Reading a minibinder interface on a NUDIX hydrolase

The target is a NUDIX hydrolase from Aquipuribacter, possibly one domain of it: MTEAPRTSRWRVHGERSLYDSEWVSLHLVDVEHPDGHRYEHHALRQPVPAVGCLVVREQGAAGDPEVLLLHRHRVVTGRDGWEVPAGRLEPGEGVEAAAARETLEETGWLVDDVRHVSGFHPIGGVGDHRFEVCTAVPVERRGAHDPAEADEVRWWSRAGARELVATGQVPEGLSLVALLWWLAGL

The starting binder is a 69-residue minibinder: GISEEELEALKEFAEKYVEEKGGDKPQAILDVENILENYAMKFDEEVSKELGKAIDEVIAYLREKYLNN

Folding the sequences together gives this model.
């Protein structure tokens, strides 16, 4: 006997847009709670997933596995931080292909052995956006990183990455989850 | 690729950096690798790729010299 999946008895009666753009839309979803209460629930619609790429090399200069991160400023939050290479999928693009492409564009590193290992909704109570996580192995540096995407690209030891997380220097959720996944040994 | 003379200059720079840092040699080697990689980023793709190969040689040299157990 299979265990029944957790089900919601919510009903959806319709949906209307308050704002549309090619990047994100704000909608009102006409929902009915199982107790009969009916109201419009705010929803952010972001149909194109983003992927982050954990580029890890074995036994780097420090004798530990090392991860490739980039440092950048996020205008919306006003925060600086260390992030994994990441970006949105292009039309028709698979998650693993997007991870490799974004890594090359943002860091200048060609990667191989790209594997999709996890995915999640960053804020499922508010929006439907998907974040996907891949791992990859560096092959070679093919060029300069894009200075518009990052002010620094840097290899970090496992201990260094753990310290970045512990001190709040990885404020972006996709990068934080990816790094914690890796630091946990998964 | 880069000349032998250019490679030697990179080795001398990196050696001096690691010697001057004291203490934690593995971290100093990682730090200088990152410095050299960010320097290489200022060049076009072909030059940056060749510098990357030279950097790999420099780091291997440093590991042999300073991390030999």
């Amino acid at each position: 006997m299979t265990e029944a999946p957790r089900t919601s008895r919510w009903r959806v009666h319709g949906e209307r847009s308050l704002y549309d753009s090619e990047w994100v839309s704000l909608h009102l979803v006409d929902v009915e709670h199982p107790d009969g209460h009916r109201y419009e629930h705010h929803a952010l619609r972001q149909p194109v997933p983003a992927v982050g790429c954990l580029v890890v090399r074995e036994q780097g200069a420090a004798g530990d596995p090392e991860v490739l991160l980039l440092h950048r400023h996020r205008v919306v939050t006003g925060r600086d931080g260390w992030e994994v290479p990441a970006g949105r999928l292009e039309p028709g693009e698979g998650v693993e292909a997007a991870a490799a492409r974004e890594t090359l564009e943002e860091t200048g590193w060609l990667v191989d052995d790209v594997r999709h290992v996890s995915g999640f909704h960053p804020i499922g109570g508010v929006g439907d956006h998907r974040f996907e996580v891949c791992t990859a192995v560096p092959v070679e540096r093919r060029g300069a990183h894009d200075p518009a995407e990052a002010d620094e690209v840097r290899w970090w030891s496992r201990a260094g990455a753990r310290e970045l997380v512990a001190t709040g220097q990885v404020p972006e959720g996709l990068s934080l989850v990816a790094l914690l996944w890796w630091l946990a040994g998964l | 690729g880069i000349s032998e003379e250019e490679l030697e200059a990179l080795k001398e720079f990196a050696e001096k950096y690691v010697e001057e840092k004291g203490g934690d040699k593995p971290q100093a080697i990682l730090d200088v690798e990152n410095i050299l990689e960010n320097y290489a980023m200022k060049f076009d793709e072909e030059v940056s790729k060749e510098l990357g190969k030279a950097i790999d040689e420099v780091i291997a040299y440093l590991r042999e010299k300073y991390l030999n157990n």

The site on the target is made mostly of strands and loops. It includes Arg57, the loop from Gln59 to Gly63, Glu66, Thr107 to Trp109, Glu140 to His145 and Glu152 to Ser157. The binder faces it with its second and third helices.

All structures and changes in binding described here are computed, not measured. Every replacement is made in the binder, and each mutant is compared with the template, the best design so far.

The binder's Glu45, on the third helix, lies against the target's Arg142 and Gly143 and forms a salt bridge with that arginine. Is the E45P mutant predicted to bind more strongly? No, it appears comparable. Proline only grazes Arg142, so the salt bridge seems dispensable.

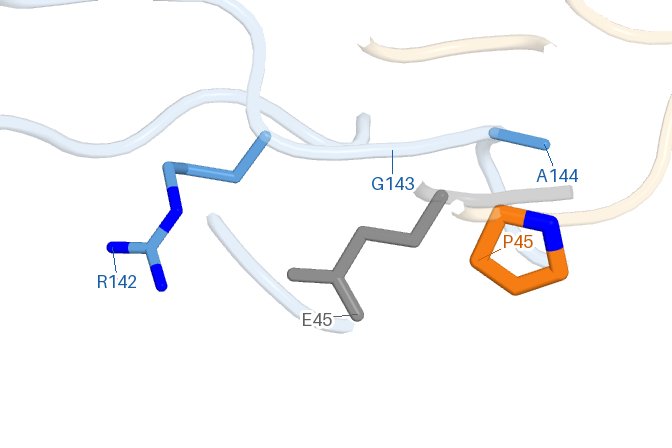
E45P beside the target's Arg142, Gly143 and Ala144, with the old side chain gray, the new one orange and target residues blue. Each close-up shows one of several predicted models, with close polar atoms joined by dashes; some don't hold up in repeat predictions, and the text doesn't count them.

E45K reverses the charge of the same Arg142 partner. Is it expected to outperform the template? No, they perform alike. Lysine makes no lasting contact, while the binder's Glu33 and Asp56 gain salt bridges to the target's Arg141. Position 45 can probably turn away from the target at little cost.

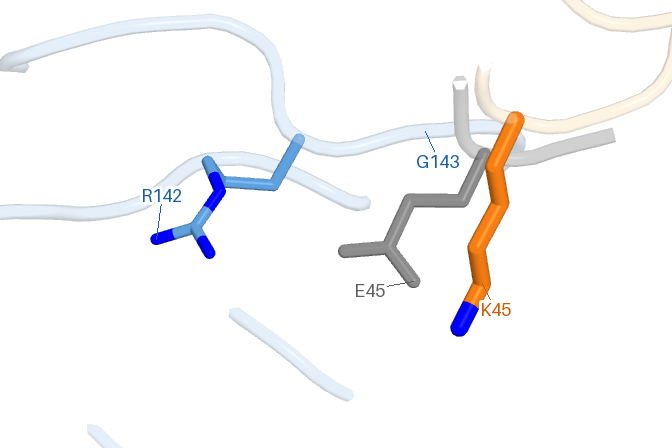
E45K with the target's Arg142 and Gly143.

The binder's Asn34, on the second helix, rests on the target's Arg154 and hydrogen bonds to the backbone of Trp155. Gain, loss or no change from N34E together with E45F, at the Arg142 contact? A large predicted loss. The mutant cannot be placed reliably on the target. The tolerance of position 45 casts suspicion on N34E, but the pair does not isolate it.

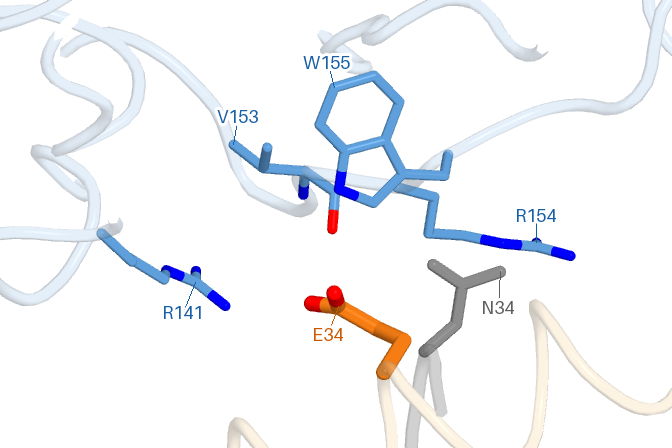
N34E with the target's Arg141, Val153, Arg154 and Trp155.

Leu67, near the binder's C-terminus, just brushes the target's Ala61. Does L67H strengthen predicted binding? No, it appears comparable. Histidine keeps no stable contact, and there was probably little to lose.

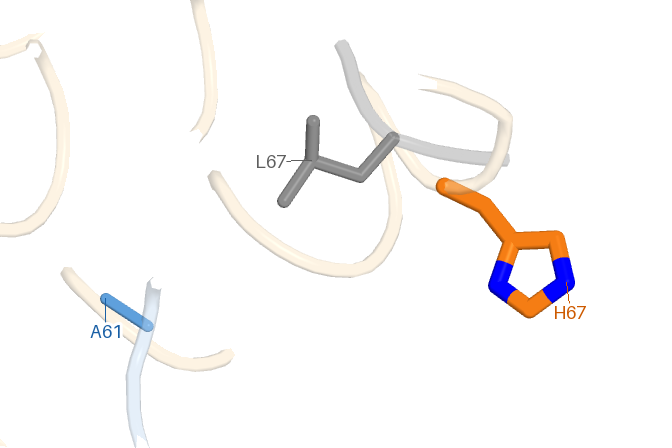
L67H with the target's Ala61.

E45R and L67I together alter the Arg142 salt bridge and the light touch on Ala61. Does this mutant beat the template in the prediction? No, they perform alike. Arg45 skims the target's Arg142 and Gly143, and Ile67 has no persistent partner. Both positions again look permissive.

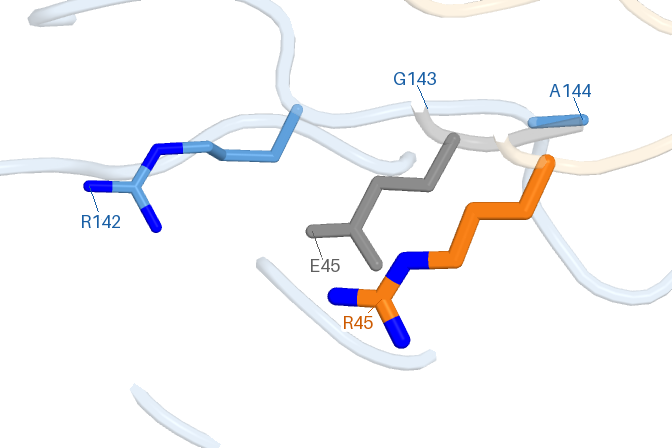
E45R with the target's Arg142, Gly143 and Ala144.

The binder's Pro26, early in the second helix, sits against the target's Ala62. Gain, loss or no change from P26V? A predicted loss, with no dependable binding pose. Valine is also nonpolar, so the cause may be shape: proline's ring restricts the backbone and often suits the start of a helix.

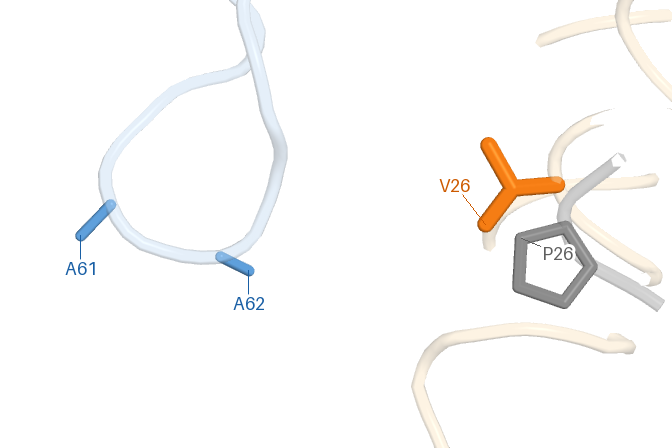
P26V with the target's Ala61 and Ala62.

N34D alone swaps the amide that meets the target's Arg154 and Trp155 for a carboxylate of nearly the same shape. Is this mutant predicted to bind more strongly? No, it appears to bind far more weakly, and its placement becomes uncertain. Asparagine can donate a hydrogen bond to a backbone carbonyl and aspartate cannot, which may matter more than attraction to the nearby arginine.

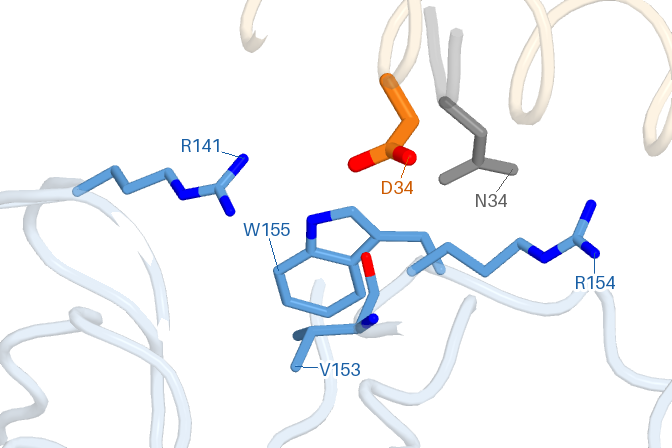
N34D with the target's Arg141, Val153, Arg154 and Trp155.

N34W puts a large ring at that same backbone contact. It comes with K49R, where the binder's lysine pairs with the target's Glu140 and lies against the like-charged Arg142. Is the mutant expected to outperform the template? No, it underperforms by a wide margin, with no convincing pose. Either replacement could contribute, though every mutant lacking Asn34 has fared badly, suggesting a need for its small amide.

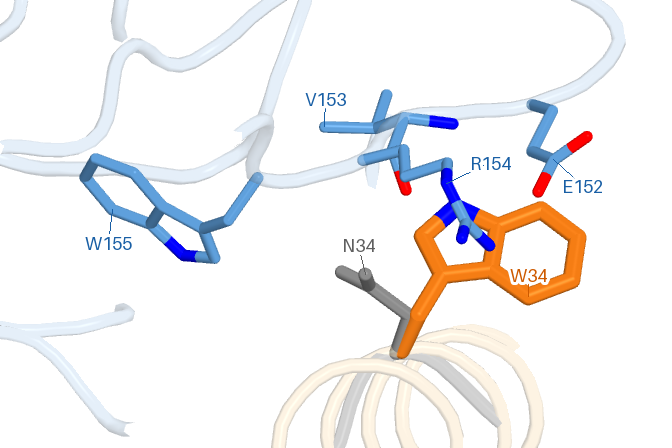
N34W laid onto the template's pose, with the target's Glu152, Val153, Arg154 and Trp155.

The binder's Leu30, on the second helix, packs against the target's Glu66. Gain, loss or no change from L30Q? A large predicted loss, leaving the pose unresolved. Although Glu66 is charged, the leucine probably covers nonpolar surface around it, a job that suits glutamine poorly.

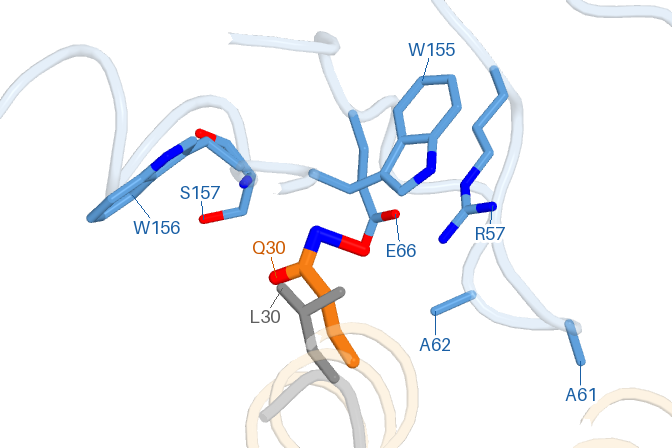
L30Q with the target's Arg57, Ala61, Ala62, Glu66, Trp155, Trp156 and Ser157.

K49A removes the third-helix lysine that bridges to the target's Glu140 and lies alongside Arg142. Is predicted binding stronger? No, it appears comparable. Alanine makes only glancing contact with Arg142 and Gly143. Losing an attraction and a repulsion together may roughly balance.

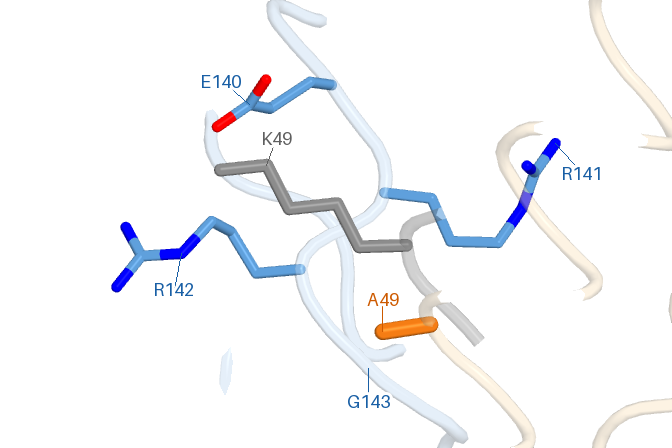
K49A with the target's Glu140, Arg141, Arg142 and Gly143.

The binder's Asp31, on the second helix, forms a salt bridge with the target's Arg154. Does D31A outperform the template in the prediction? No, it underperforms, and no trustworthy pose emerges. This bridge seems to matter, perhaps because it steadies the arginine on which Asn34 rests.

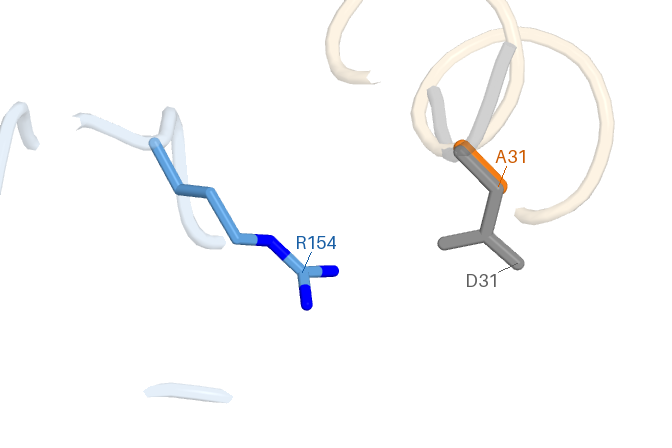
D31A with the target's Arg154.

Phe43, in the loop between the binder's second and third helices, only grazes the target's Ala144. Gain, loss or no change from F43Q? A predicted gain, and this mutant becomes the template. Glutamine grazes Ala144 just as lightly, so the contacts do not explain the improvement.

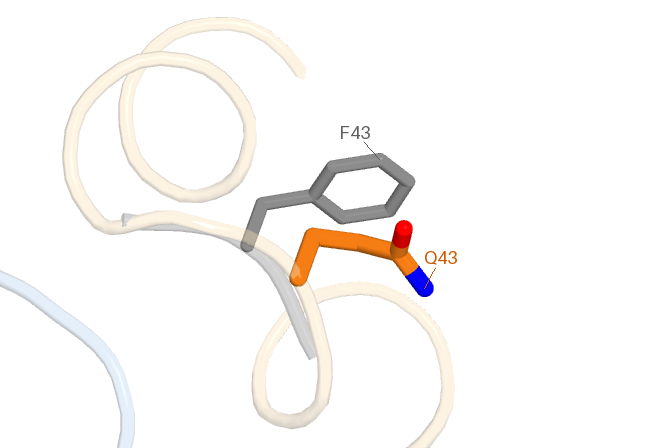
F43Q, with no target residue close enough to be drawn.

In this template, Met41 near the end of the second helix lies against the target's Arg141 and Ala144. Is the M41L mutant predicted to bind more strongly? Yes, it appears to bind far more strongly, and it is carried forward. Leucine nestles against the target's Gly108, Trp109, Arg141 and Val153, while its backbone hydrogen bonds to the backbone of Ala144 and His145. The binder's Glu33 gains a salt bridge to Arg141, and its Glu37 now packs on and hydrogen bonds to Trp109. The branched, less flexible side chain probably fits this hollow better and helps seat the helix.

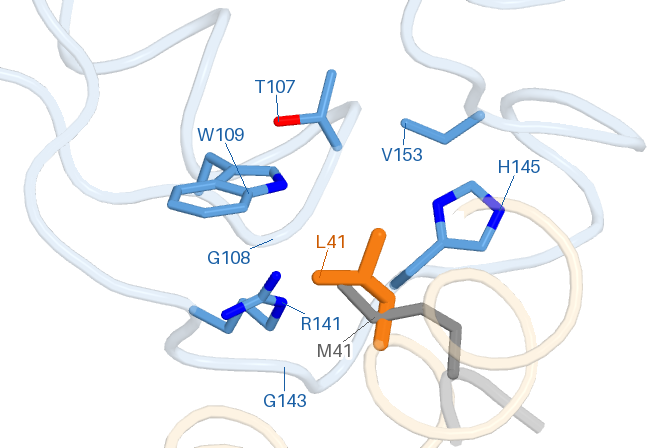
M41L with the target's Thr107, Gly108, Trp109, Arg141, Gly143, His145 and Val153.

The binder's Glu33 now bridges to the target's Arg57 and Arg141 but sits near the like-charged Glu66. Its Ser48 lightly touches the target from Arg141 to Ala144. Are E33V and S48A together expected to outperform the template? Yes, the mutant outperforms it, and both replacements are kept. Val33 packs on Ala61 and Ala48 on Arg142. The binder's Glu37 picks up a salt bridge to Arg57 and contact with Trp155, giving up its hydrogen bond to Trp109, while Pro26 leaves Ala62 and Leu30 leaves Ala61. Less repulsion and closer nonpolar packing may both help, but neither replacement can be credited alone.

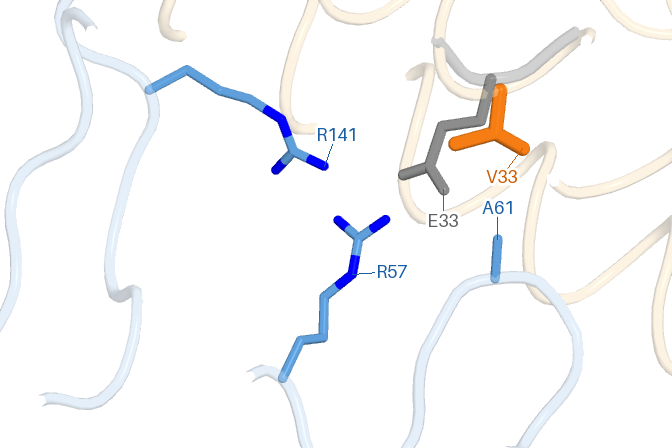
E33V with the target's Arg57, Ala61 and Arg141.

The binder's Ile59, on the third helix, also rests on the target's Ala61. Gain, loss or no change from I59V? No change is predicted, so isoleucine stays. Valine still reaches Ala61, which may be enough. Elsewhere the binder's Leu30, Lys49 and Ile55 lose packing on Glu66, Arg142 and Arg141 respectively, and its Glu45 nears the target's Glu140, without evident net cost.

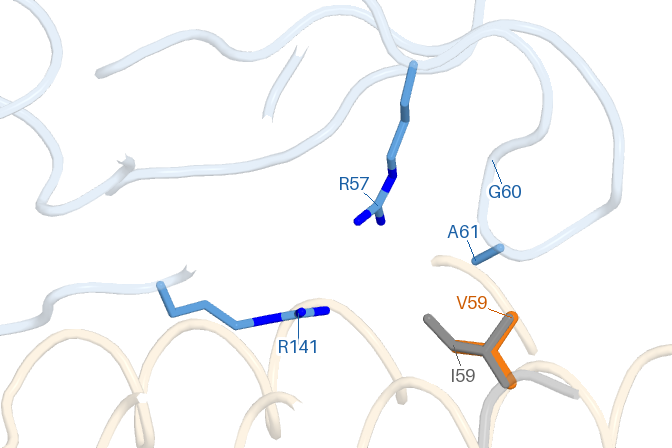
I59V with the target's Arg57, Gly60, Ala61 and Arg141.

The binder's Glu37, on the second helix, forms salt bridges with the target's Arg57 and Arg141 and lies against Trp155. Is the E37V mutant predicted to bind more strongly? No, it appears to bind far more weakly, with no settled pose. With Glu33 already gone, valine probably leaves these arginines short of compensating charge.

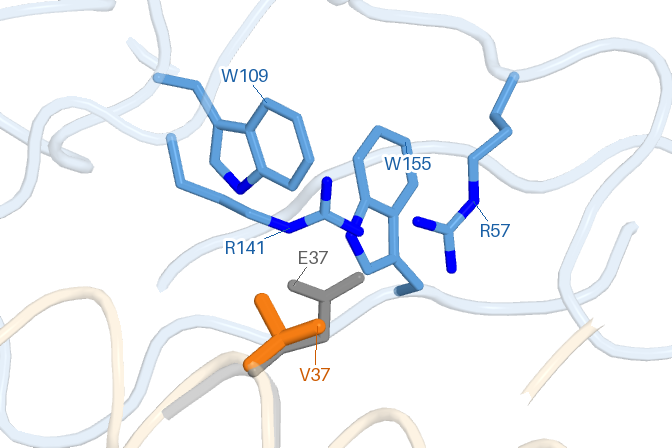
E37V laid onto the template's pose, with the target's Arg57, Trp109, Arg141 and Trp155.

L41K replaces the leucine lodged among the target's Gly108, Trp109, Arg141 and Val153. Does it beat the template in the prediction? No, it underperforms severely and cannot be positioned with confidence. Lysine would probably bury a positive charge in a largely nonpolar hollow beside an arginine.

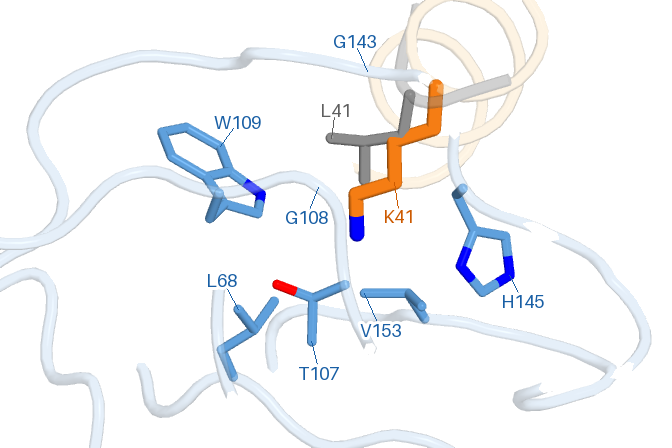
L41K laid onto the template's pose, with the target's Leu68, Thr107, Gly108, Trp109, Gly143, His145 and Val153.

The binder's Asp56, on the third helix, makes a salt bridge with the target's Arg141. Gain, loss or no change from D56W? A large predicted loss, with no reliable pose. The missing charge, the added bulk or both could be responsible.

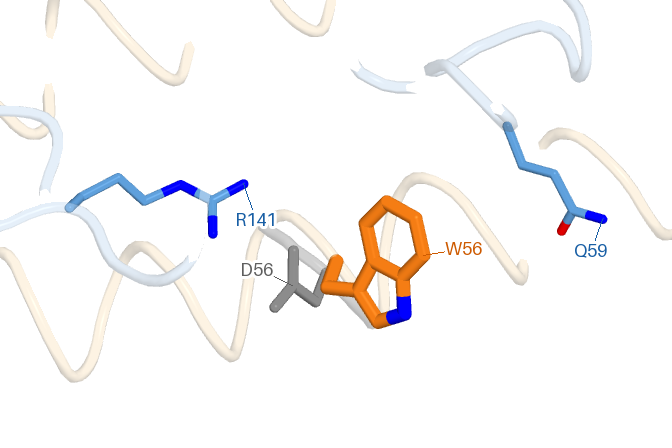
D56W laid onto the template's pose, with the target's Gln59 and Arg141.

The best design carries E33V, M41L, F43Q and S48A. It is predicted to bind far better than the starting binder, and its interface is modelled with confidence: GISEEELEALKEFAEKYVEEKGGDKPQAILDVVNILENYALKQDEEVAKELGKAIDEVIAYLREKYLNN

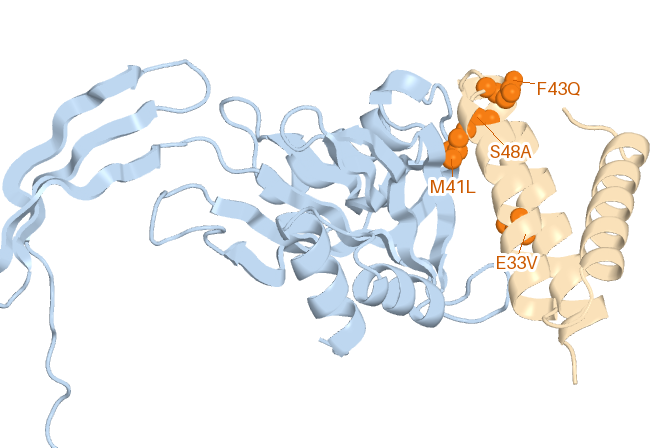
The final complex, with the target pale blue, the binder pale orange and the side chains that differ from the start as orange spheres.

The predictions favor a binder anchored by its second helix. They prefer leucine at position 41, against the target's Trp109 and Val153, and leucine at 30, against Glu66 and Trp155. They favor the neutral amide of Asn34 at the Trp155 backbone, and acidic side chains facing the target's arginines: Asp31 for Arg154, Glu37 for Arg57 and Arg141, and Asp56 for Arg141. Proline at 26 and glutamine at 43 are preferred for less clear reasons, and Val33 and Ala48 are supported as a pair. Binder positions 45, 49, 59 and 67 tolerate the changes tried there singly. The predictions argue against a charge at 41, a polar residue at 30, an acid in place of Asn34, and giving up the acids at 31, 37 or 56.